A glycine at the start of a helix made a natural landmark on this target. With no side chain, it left its backbone open to approach, between a strand on one side and a patch of aliphatic residues on the other. It belonged to an Asp23/Gls24 family envelope stress response protein from Actinomycetota, and the binders we compared against it were a ranked series of nanobody variants. Every structure and every effect on binding here was computed, and none was measured.

The target sequence was: MSHDGHLIEGAGGSIRISGEALAGLVVTAAELVDGARVRRPRRGLDVTVKDASVHVTVEVAARYGAVLPELGDAIQRSVTEALRAATGLEVDGVDVAIEELDR

The starting nanobody was: EVQLVESGGGVVQPGGSLRLSCAASGFTFSSYVMYWYRQAAGIERELIASISSGGKTRYVDSVKGRFTISRDNSENTMYLQMNSLRAEDTGLYYCASLLWDDGGPYPDLGAYWGQGTLVTVSS

Computed backbone of the complex, before any changes:
Amino acid sequence: MSHDGHLIEGAGGSIRISGEALAGLVVTAAELVDGARVRRPRRGLDVTVKDASVHVTVEVAARYGAVLPELGDAIQRSVTEALRAATGLEVDGVDVAIEELDR
Amino acid sequence: EVQLVESGGGVVQPGGSLRLSCAASGFTFSSYVMYWYRQAAGIERELIASISSGGKTRYVDSVKGRFTISRDNSENTMYLQMNSLRAEDTGLYYCASLLWDDGGPYPDLGAYWGQGTLVTVSS
């Protein structure tokens, strides 16, 4: 009979994040920033991991009239925090390429 | 199957030393970063040390100078040498690893941890 709060016996545990989920996390975090939309996620998004560090390159379309340096900084912070919270990885960097202005 | 098994915990007086071991299997140990976490009763798990695949070490301030993380890739084993132990070091010590797989367009990630080994520092 299990008791509340301690249902599982075992040698340890795991948490898995698929590459598709990781990519979705980046897109979601970038698009939380007002004025940004991720362009072509399959082609304009790169995620690489080495030695517990992650690096991201993401292409975005910015809303016409956005202050682009501020938009880029906000996207970098949002994606960095999301990756750290979800994975625990050190974030080497987030390169934001603003490739289009949305009307 | 990824397995991490901690050992070497025990009861020790303040100022004493212990050496913890983490035996790893089911993955290419030498390719991945390894971690030690600890958890005292009633509080959340705390990262205390890490060692990269290349041997670069990092420590939280509370253990710096007292604890040494190391790895022996030929034995698939990570160690934590704990010196100058204090009562606040009492807790359950876990080893952990973060694995990644580049087989798809984006890397799959897996975080794994063991059952823990208990360290009690009491006078």

Numbering ran sequentially along each chain, with no antibody scheme, which made our glycine G19. In the starting model, the nanobody's CDR3 and the framework just after it paired, backbone to backbone, with target G13, I15 and I17. Earlier in CDR3, side chains covered target G19, A23, L45, V47 and V49, while CDR2 reached target D51 and E90. Each mutant was compared with the working design, meaning the best so far, initially this nanobody.

The binder bearing D108→P was predicted to engage the target far less tightly than the working design. This CDR3 aspartate had rested against target S18 and hydrogen-bonded to the backbone of G19, and without it the nanobody could not be placed reliably. Proline has no polar side chain and restricts the backbone, either of which might have been responsible.

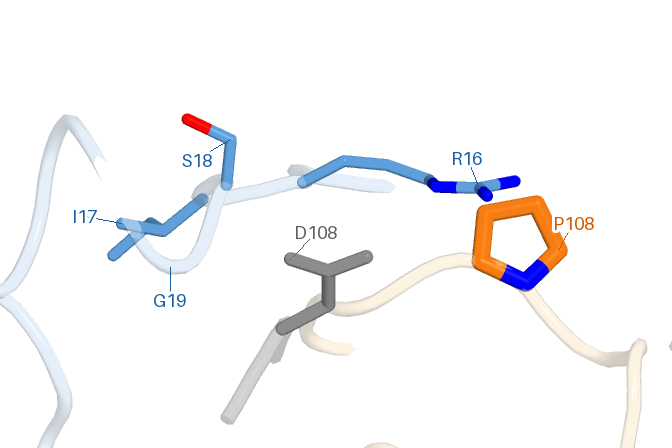
D108→P is laid onto the earlier design's pose, with the old side chain gray, the new one orange, and target R16, I17, S18 and G19 blue. These views use one predicted model apiece and draw its polar contacts as dashes; the text follows the consensus of the predictions, so the two can differ.

Grafting L109→Y onto the working design greatly loosened its predicted grip. Binder L109 had joined the backbone pairing at target I17 while touching L22 and T87. The mutant had no dependable binding mode, so I could only infer that a long, hydroxyl-tipped ring fitted poorly where leucine had sat.

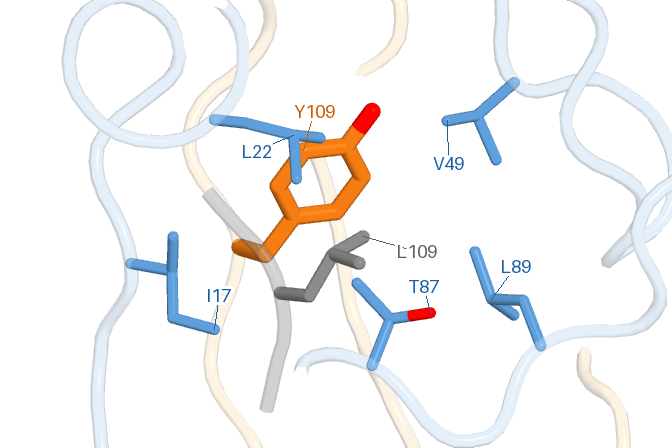
L109→Y is shown with target I17, L22, V49, T87 and L89.

As long as Y112→H was included, the binder was expected to underperform the working design by a wide margin. At the end of CDR3, the tyrosine had lain against target S14 and hydrogen-bonded to R16. With histidine, the arrangement of the complex became uncertain, perhaps because the shorter side chain could not serve both partners.

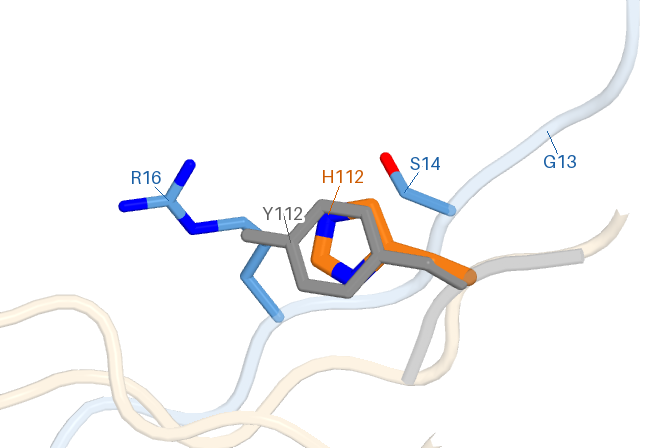
Y112→H is overlaid on the earlier pose beside target G13, S14 and R16.

The mutant carrying P107→H was modelled as binding much more weakly, and it found no convincing position on the target. This CDR3 proline had sat on target V47 and V49. A polar imidazole was probably a poor match for those valines, and it also gave up proline's constraint on the loop.

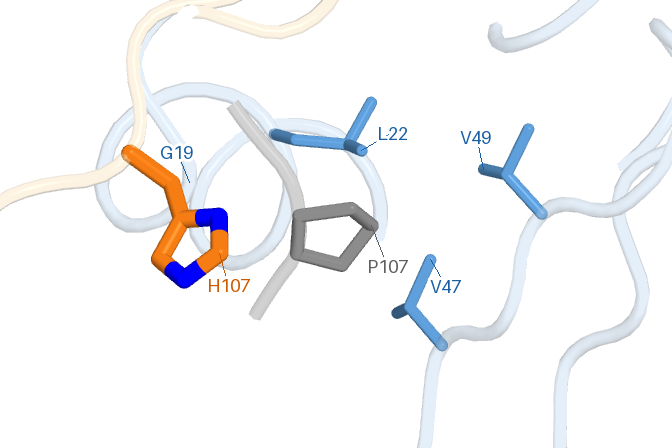
P107→H is superimposed on the earlier pose near target G19, L22, V47 and V49.

Over in CDR2, introducing S53→R sharply weakened the computed hold. The serine had hydrogen-bonded to target D51 through both backbone and side chain. You might have expected arginine to suit an aspartate, but no trustworthy complex emerged. The close approach to D51 seemed to call for a small residue more than an opposite charge.

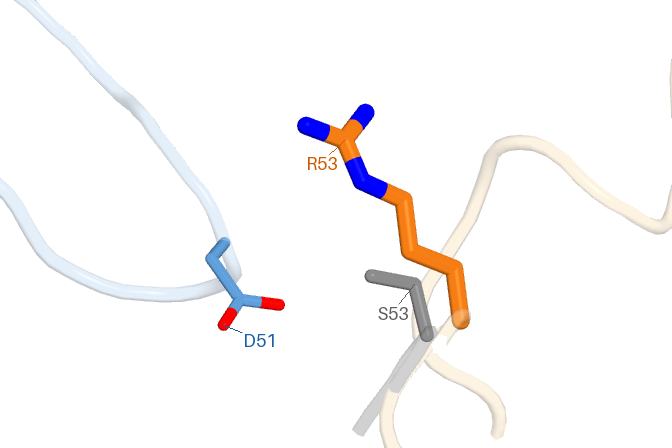
S53→R is shown beside target D51.

With P107→V in place, the binder was predicted to fall far behind the working design. Valine kept a small hydrocarbon at the position that had faced target V47 and V49, yet the nanobody's placement was again unresolved. Taken with the histidine mutant, this suggested that proline contributed loop shape as well as a nonpolar surface.

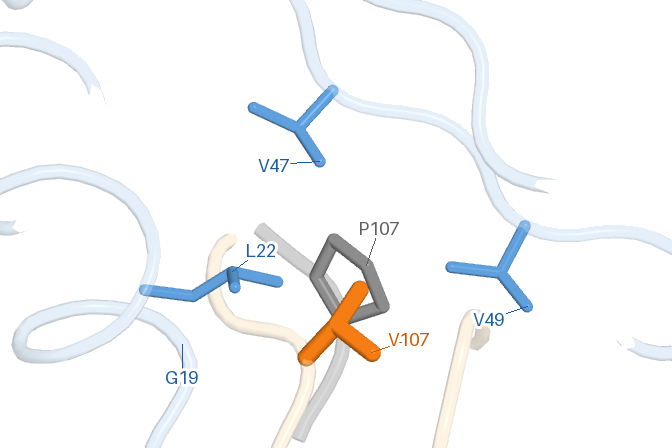
P107→V is laid onto the earlier pose with target G19, L22, V47 and V49.

The binder bearing Y106→P was computed to engage the target much less tightly. This CDR3 tyrosine had spread across target G19, A23, L45 and V47 and hydrogen-bonded to the backbone of P41. The mutant yielded no reliable complex. Proline presumably covered too little of that patch, and it may have bent the loop as well.

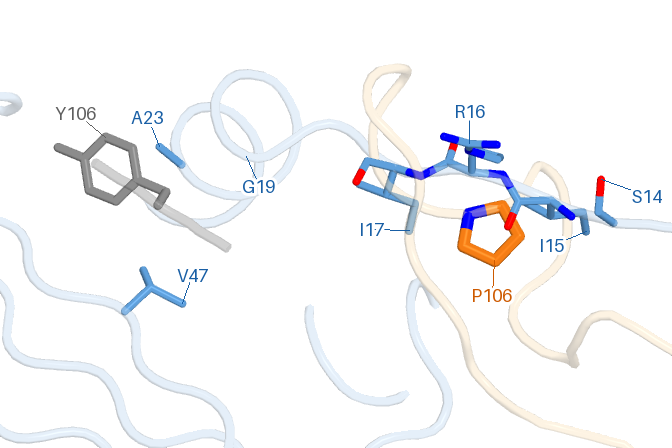
Y106→P is overlaid on the earlier pose, with target residues including I17, G19, A23 and V47.

Putting D108→Q into the working design loosened its predicted grip severely and left its orientation in doubt. Glutamine could still form hydrogen bonds, but it was longer than aspartate and uncharged. Alongside the proline result, that pointed to a preference for a short carboxylate beside target S18 and G19, plausibly because the start of a helix exposes backbone NH groups.

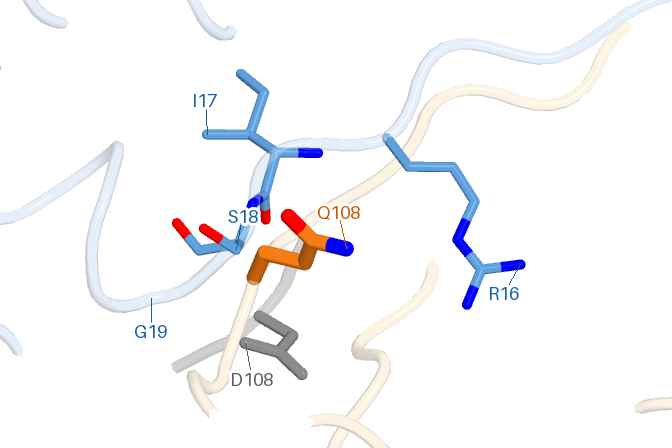
D108→Q is superimposed on the earlier pose beside target R16, I17, S18 and G19.

When A111→L was included, the binder was expected to outbind the working design. Both alanine and leucine at this CDR3 position made the same backbone hydrogen bond with target I15. Leucine generally favors a strand more than alanine does and may have steadied the pairing, but the contacts themselves did not explain the gain. This mutant became the working design.

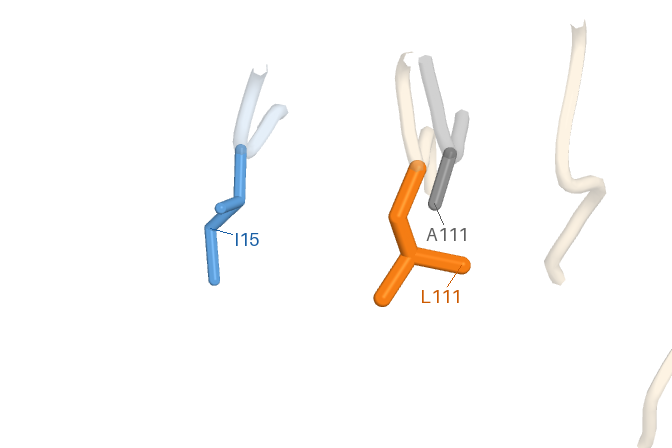
A111→L is shown next to target I15.

The mutant adding W100→R was predicted to bind far less tightly than that new working design. The CDR3 tryptophan had leaned on target V49, K50 and D51, whereas the arginine mutant could not be positioned with any assurance. A positive charge may have been unwelcome beside the valine and lysine, even with an aspartate nearby.

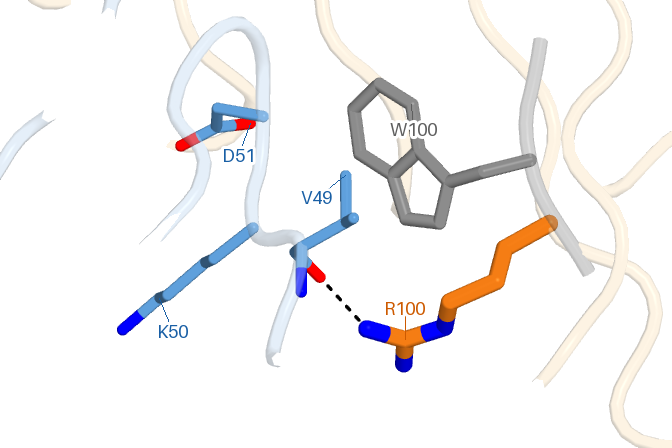
W100→R is shown with target V49, K50 and D51.

Grafting W100→V onto the working design greatly improved its predicted grip. Valine touched only target V49, giving up K50 and D51. Elsewhere, binder V33 gained a backbone hydrogen bond to target D51, and binder Y106 gained a hydrogen bond to the backbone of target R42, while binder L98 and L109 lost contact with target L89 and T87, respectively. My reading was that a compact nonpolar residue, unlike tryptophan or arginine, suited V49 while letting CDR1 settle against D51. The working design now carried both V100 and L111.

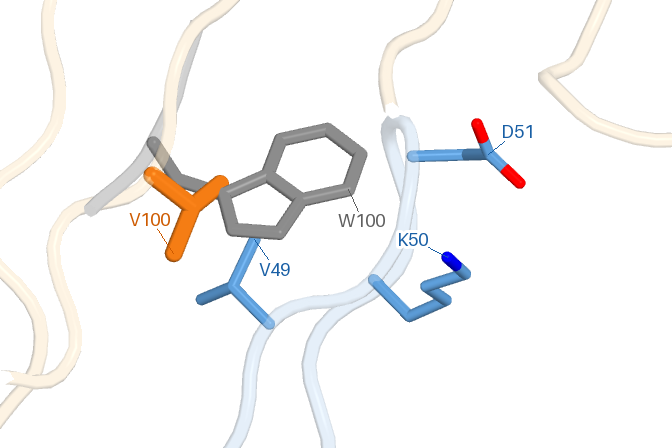
W100→V is shown with target V49, K50 and D51.

As long as L98→F was present, the binder was expected to trail the working design badly. This CDR3 leucine had by now only grazed target D51, A52 and L89. Phenylalanine made firmer contact with L89, but the bond from binder Y106 to target R42 disappeared. The larger ring may have disturbed the seating of the loop, although these small changes hardly accounted for so large a drop.

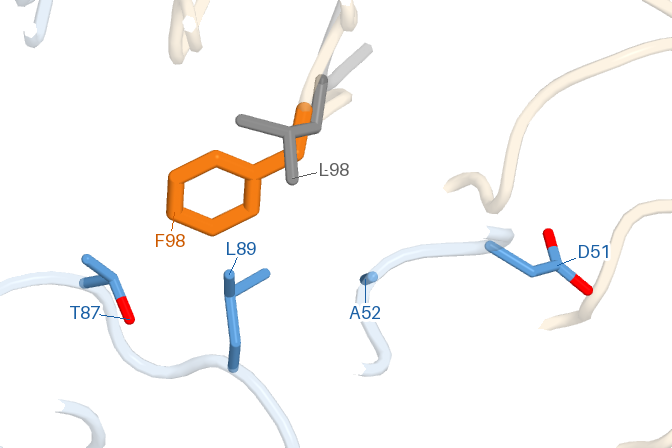
L98→F is shown among target D51, A52, T87 and L89.

The binder bearing S53→W was modelled as engaging the target far less tightly. Tryptophan made no lasting contact where serine had bonded to target D51, and binder V33 lost its hold on D51 too. The nanobody shifted, bringing its A41, L92 and L98 against target L7, E9 and L89, respectively, without making up the loss. As with arginine, bulk at this position seemed to be the problem.

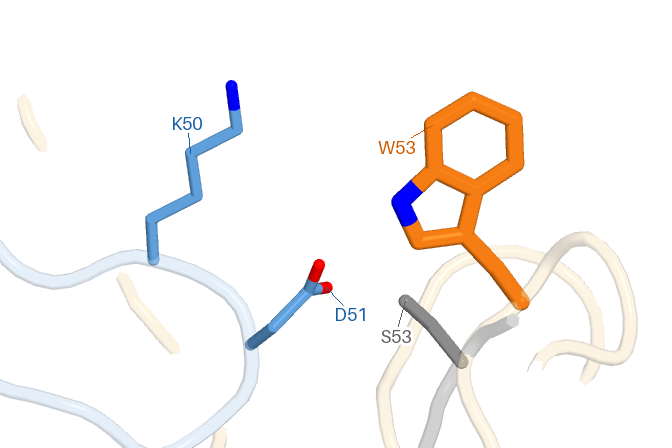
S53→W is shown near target K50 and D51.

Adding G110→N left the predicted grip about unchanged. The CDR3 glycine had only brushed target I15 and R16, while asparagine rested against R16. Binder D108 also gained a salt bridge to target R16 and contact with S18, but binder Y106 lost its bond to target R42. The gains and the loss may have cancelled, and the working design kept its glycine.

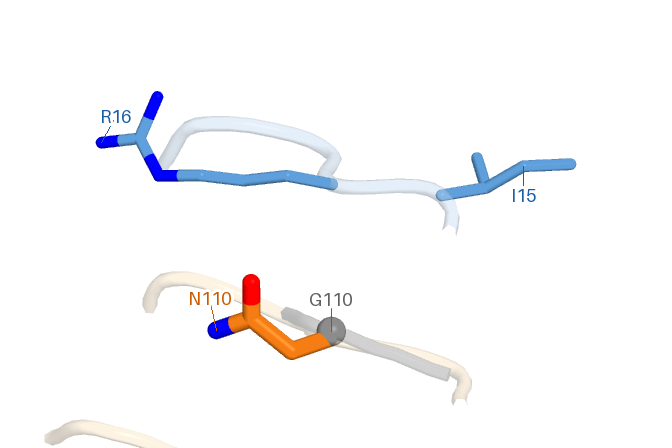
G110→N is shown beside target I15 and R16.

With Y106→M included, the binder was computed to fall far short of the working design. Methionine still reached target G19, A23, L45 and V47, and even added D46, but it lacked the hydrogen bond to R42. The nanobody also moved, and its V33 lost the backbone bond to target D51. Touching the same residues with a flexible chain was apparently no substitute for a rigid, hydroxyl-bearing ring.

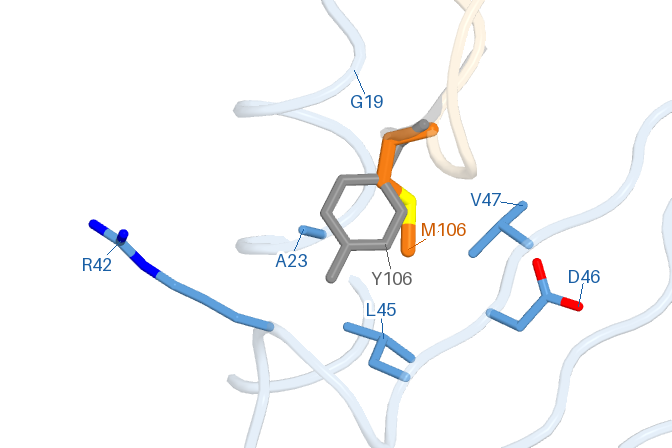
Y106→M is shown with target G19, A23, R42, L45, D46 and V47.

The mutant bearing R58→S was predicted to engage the target about as tightly as the working design. The salt bridge from this CDR2 arginine to target E90 vanished, and serine found no stable partner. That bridge seemed to contribute little, as often happens when water competes for the charges. The substitution was not carried forward.

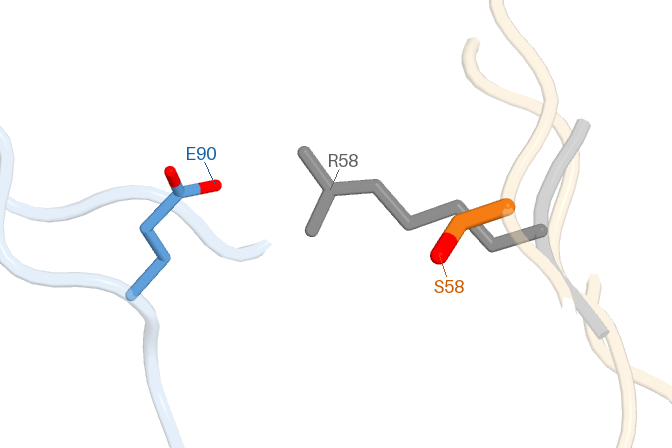
R58→S is shown with target E90.

Grafting P107→F onto the working design greatly loosened its modelled grip, and no credible binding geometry remained. Phenylalanine offered plenty of hydrophobic surface for target V47 and V49, yet it fared as histidine and valine had. The likeliest common thread was the loss of proline's compact ring and fixed backbone angle.

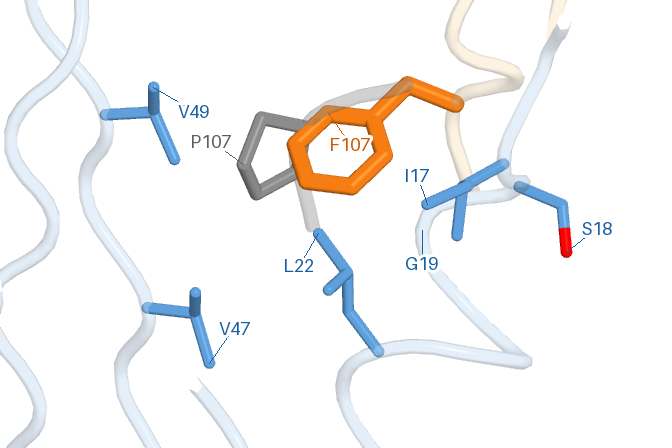
P107→F is laid onto the earlier pose, with target residues including G19, L22, V47 and V49.

As long as Y106→L was included, the binder was expected to underperform the working design. Leucine kept target G19 and V47 but lost A23, L45 and the bond to R42. Binder P107 gained a backbone bond with target G19 while leaving V49, and binder L92 picked up target E9. Leucine was probably too short to span the patch, and the tyrosine stayed.

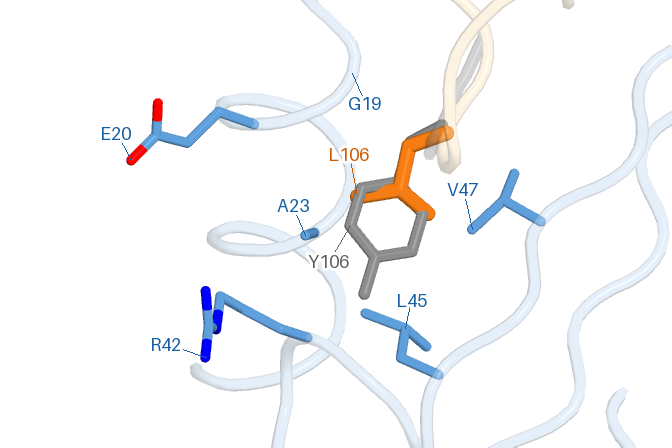
Y106→L is shown with target G19, E20, A23, R42, L45 and V47.

The best design of the series therefore combined A111→L with W100→V. It ranked far above the start in predicted binding, although its modelled interface was only moderately certain.

Its sequence was: EVQLVESGGGVVQPGGSLRLSCAASGFTFSSYVMYWYRQAAGIERELIASISSGGKTRYVDSVKGRFTISRDNSENTMYLQMNSLRAEDTGLYYCASLLVDDGGPYPDLGLYWGQGTLVTVSS

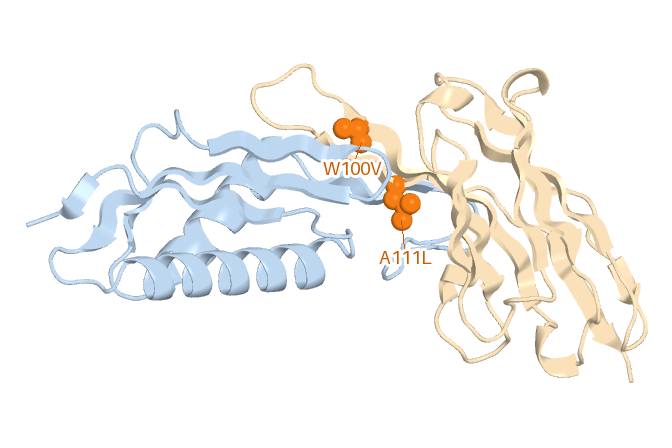
The whole final complex is shown with the target pale blue, the binder pale orange, and the substituted side chains, binder V100 and L111, as orange spheres.

So what did this target want from a binder? Along target G13 to I17, the predictions favored a design that paired its backbone through L109, L111 and W113. They preferred leucine to tyrosine at binder position 109, facing target L22 and V49, leucine to alanine at 111, and tyrosine to histidine at 112. Around target G19 and the aliphatic patch, they favored three consecutive binder residues: Y106 for its broad ring and hydroxyl, P107 for its compact rigidity, and D108 for its short carboxylate. Toward target V49 and D51, they favored a small hydrophobic side chain at binder position 100 and a small hydrogen-bonding one at 53. Binder positions 58 and 110 each tolerated the one substitution tried.

What the predictions advised against was added bulk at binder positions 53, 98 and 109, a large or positively charged residue at 100, and every replacement tried from 106 to 108. They favored side chains that fitted their place, even when another touched more of the target.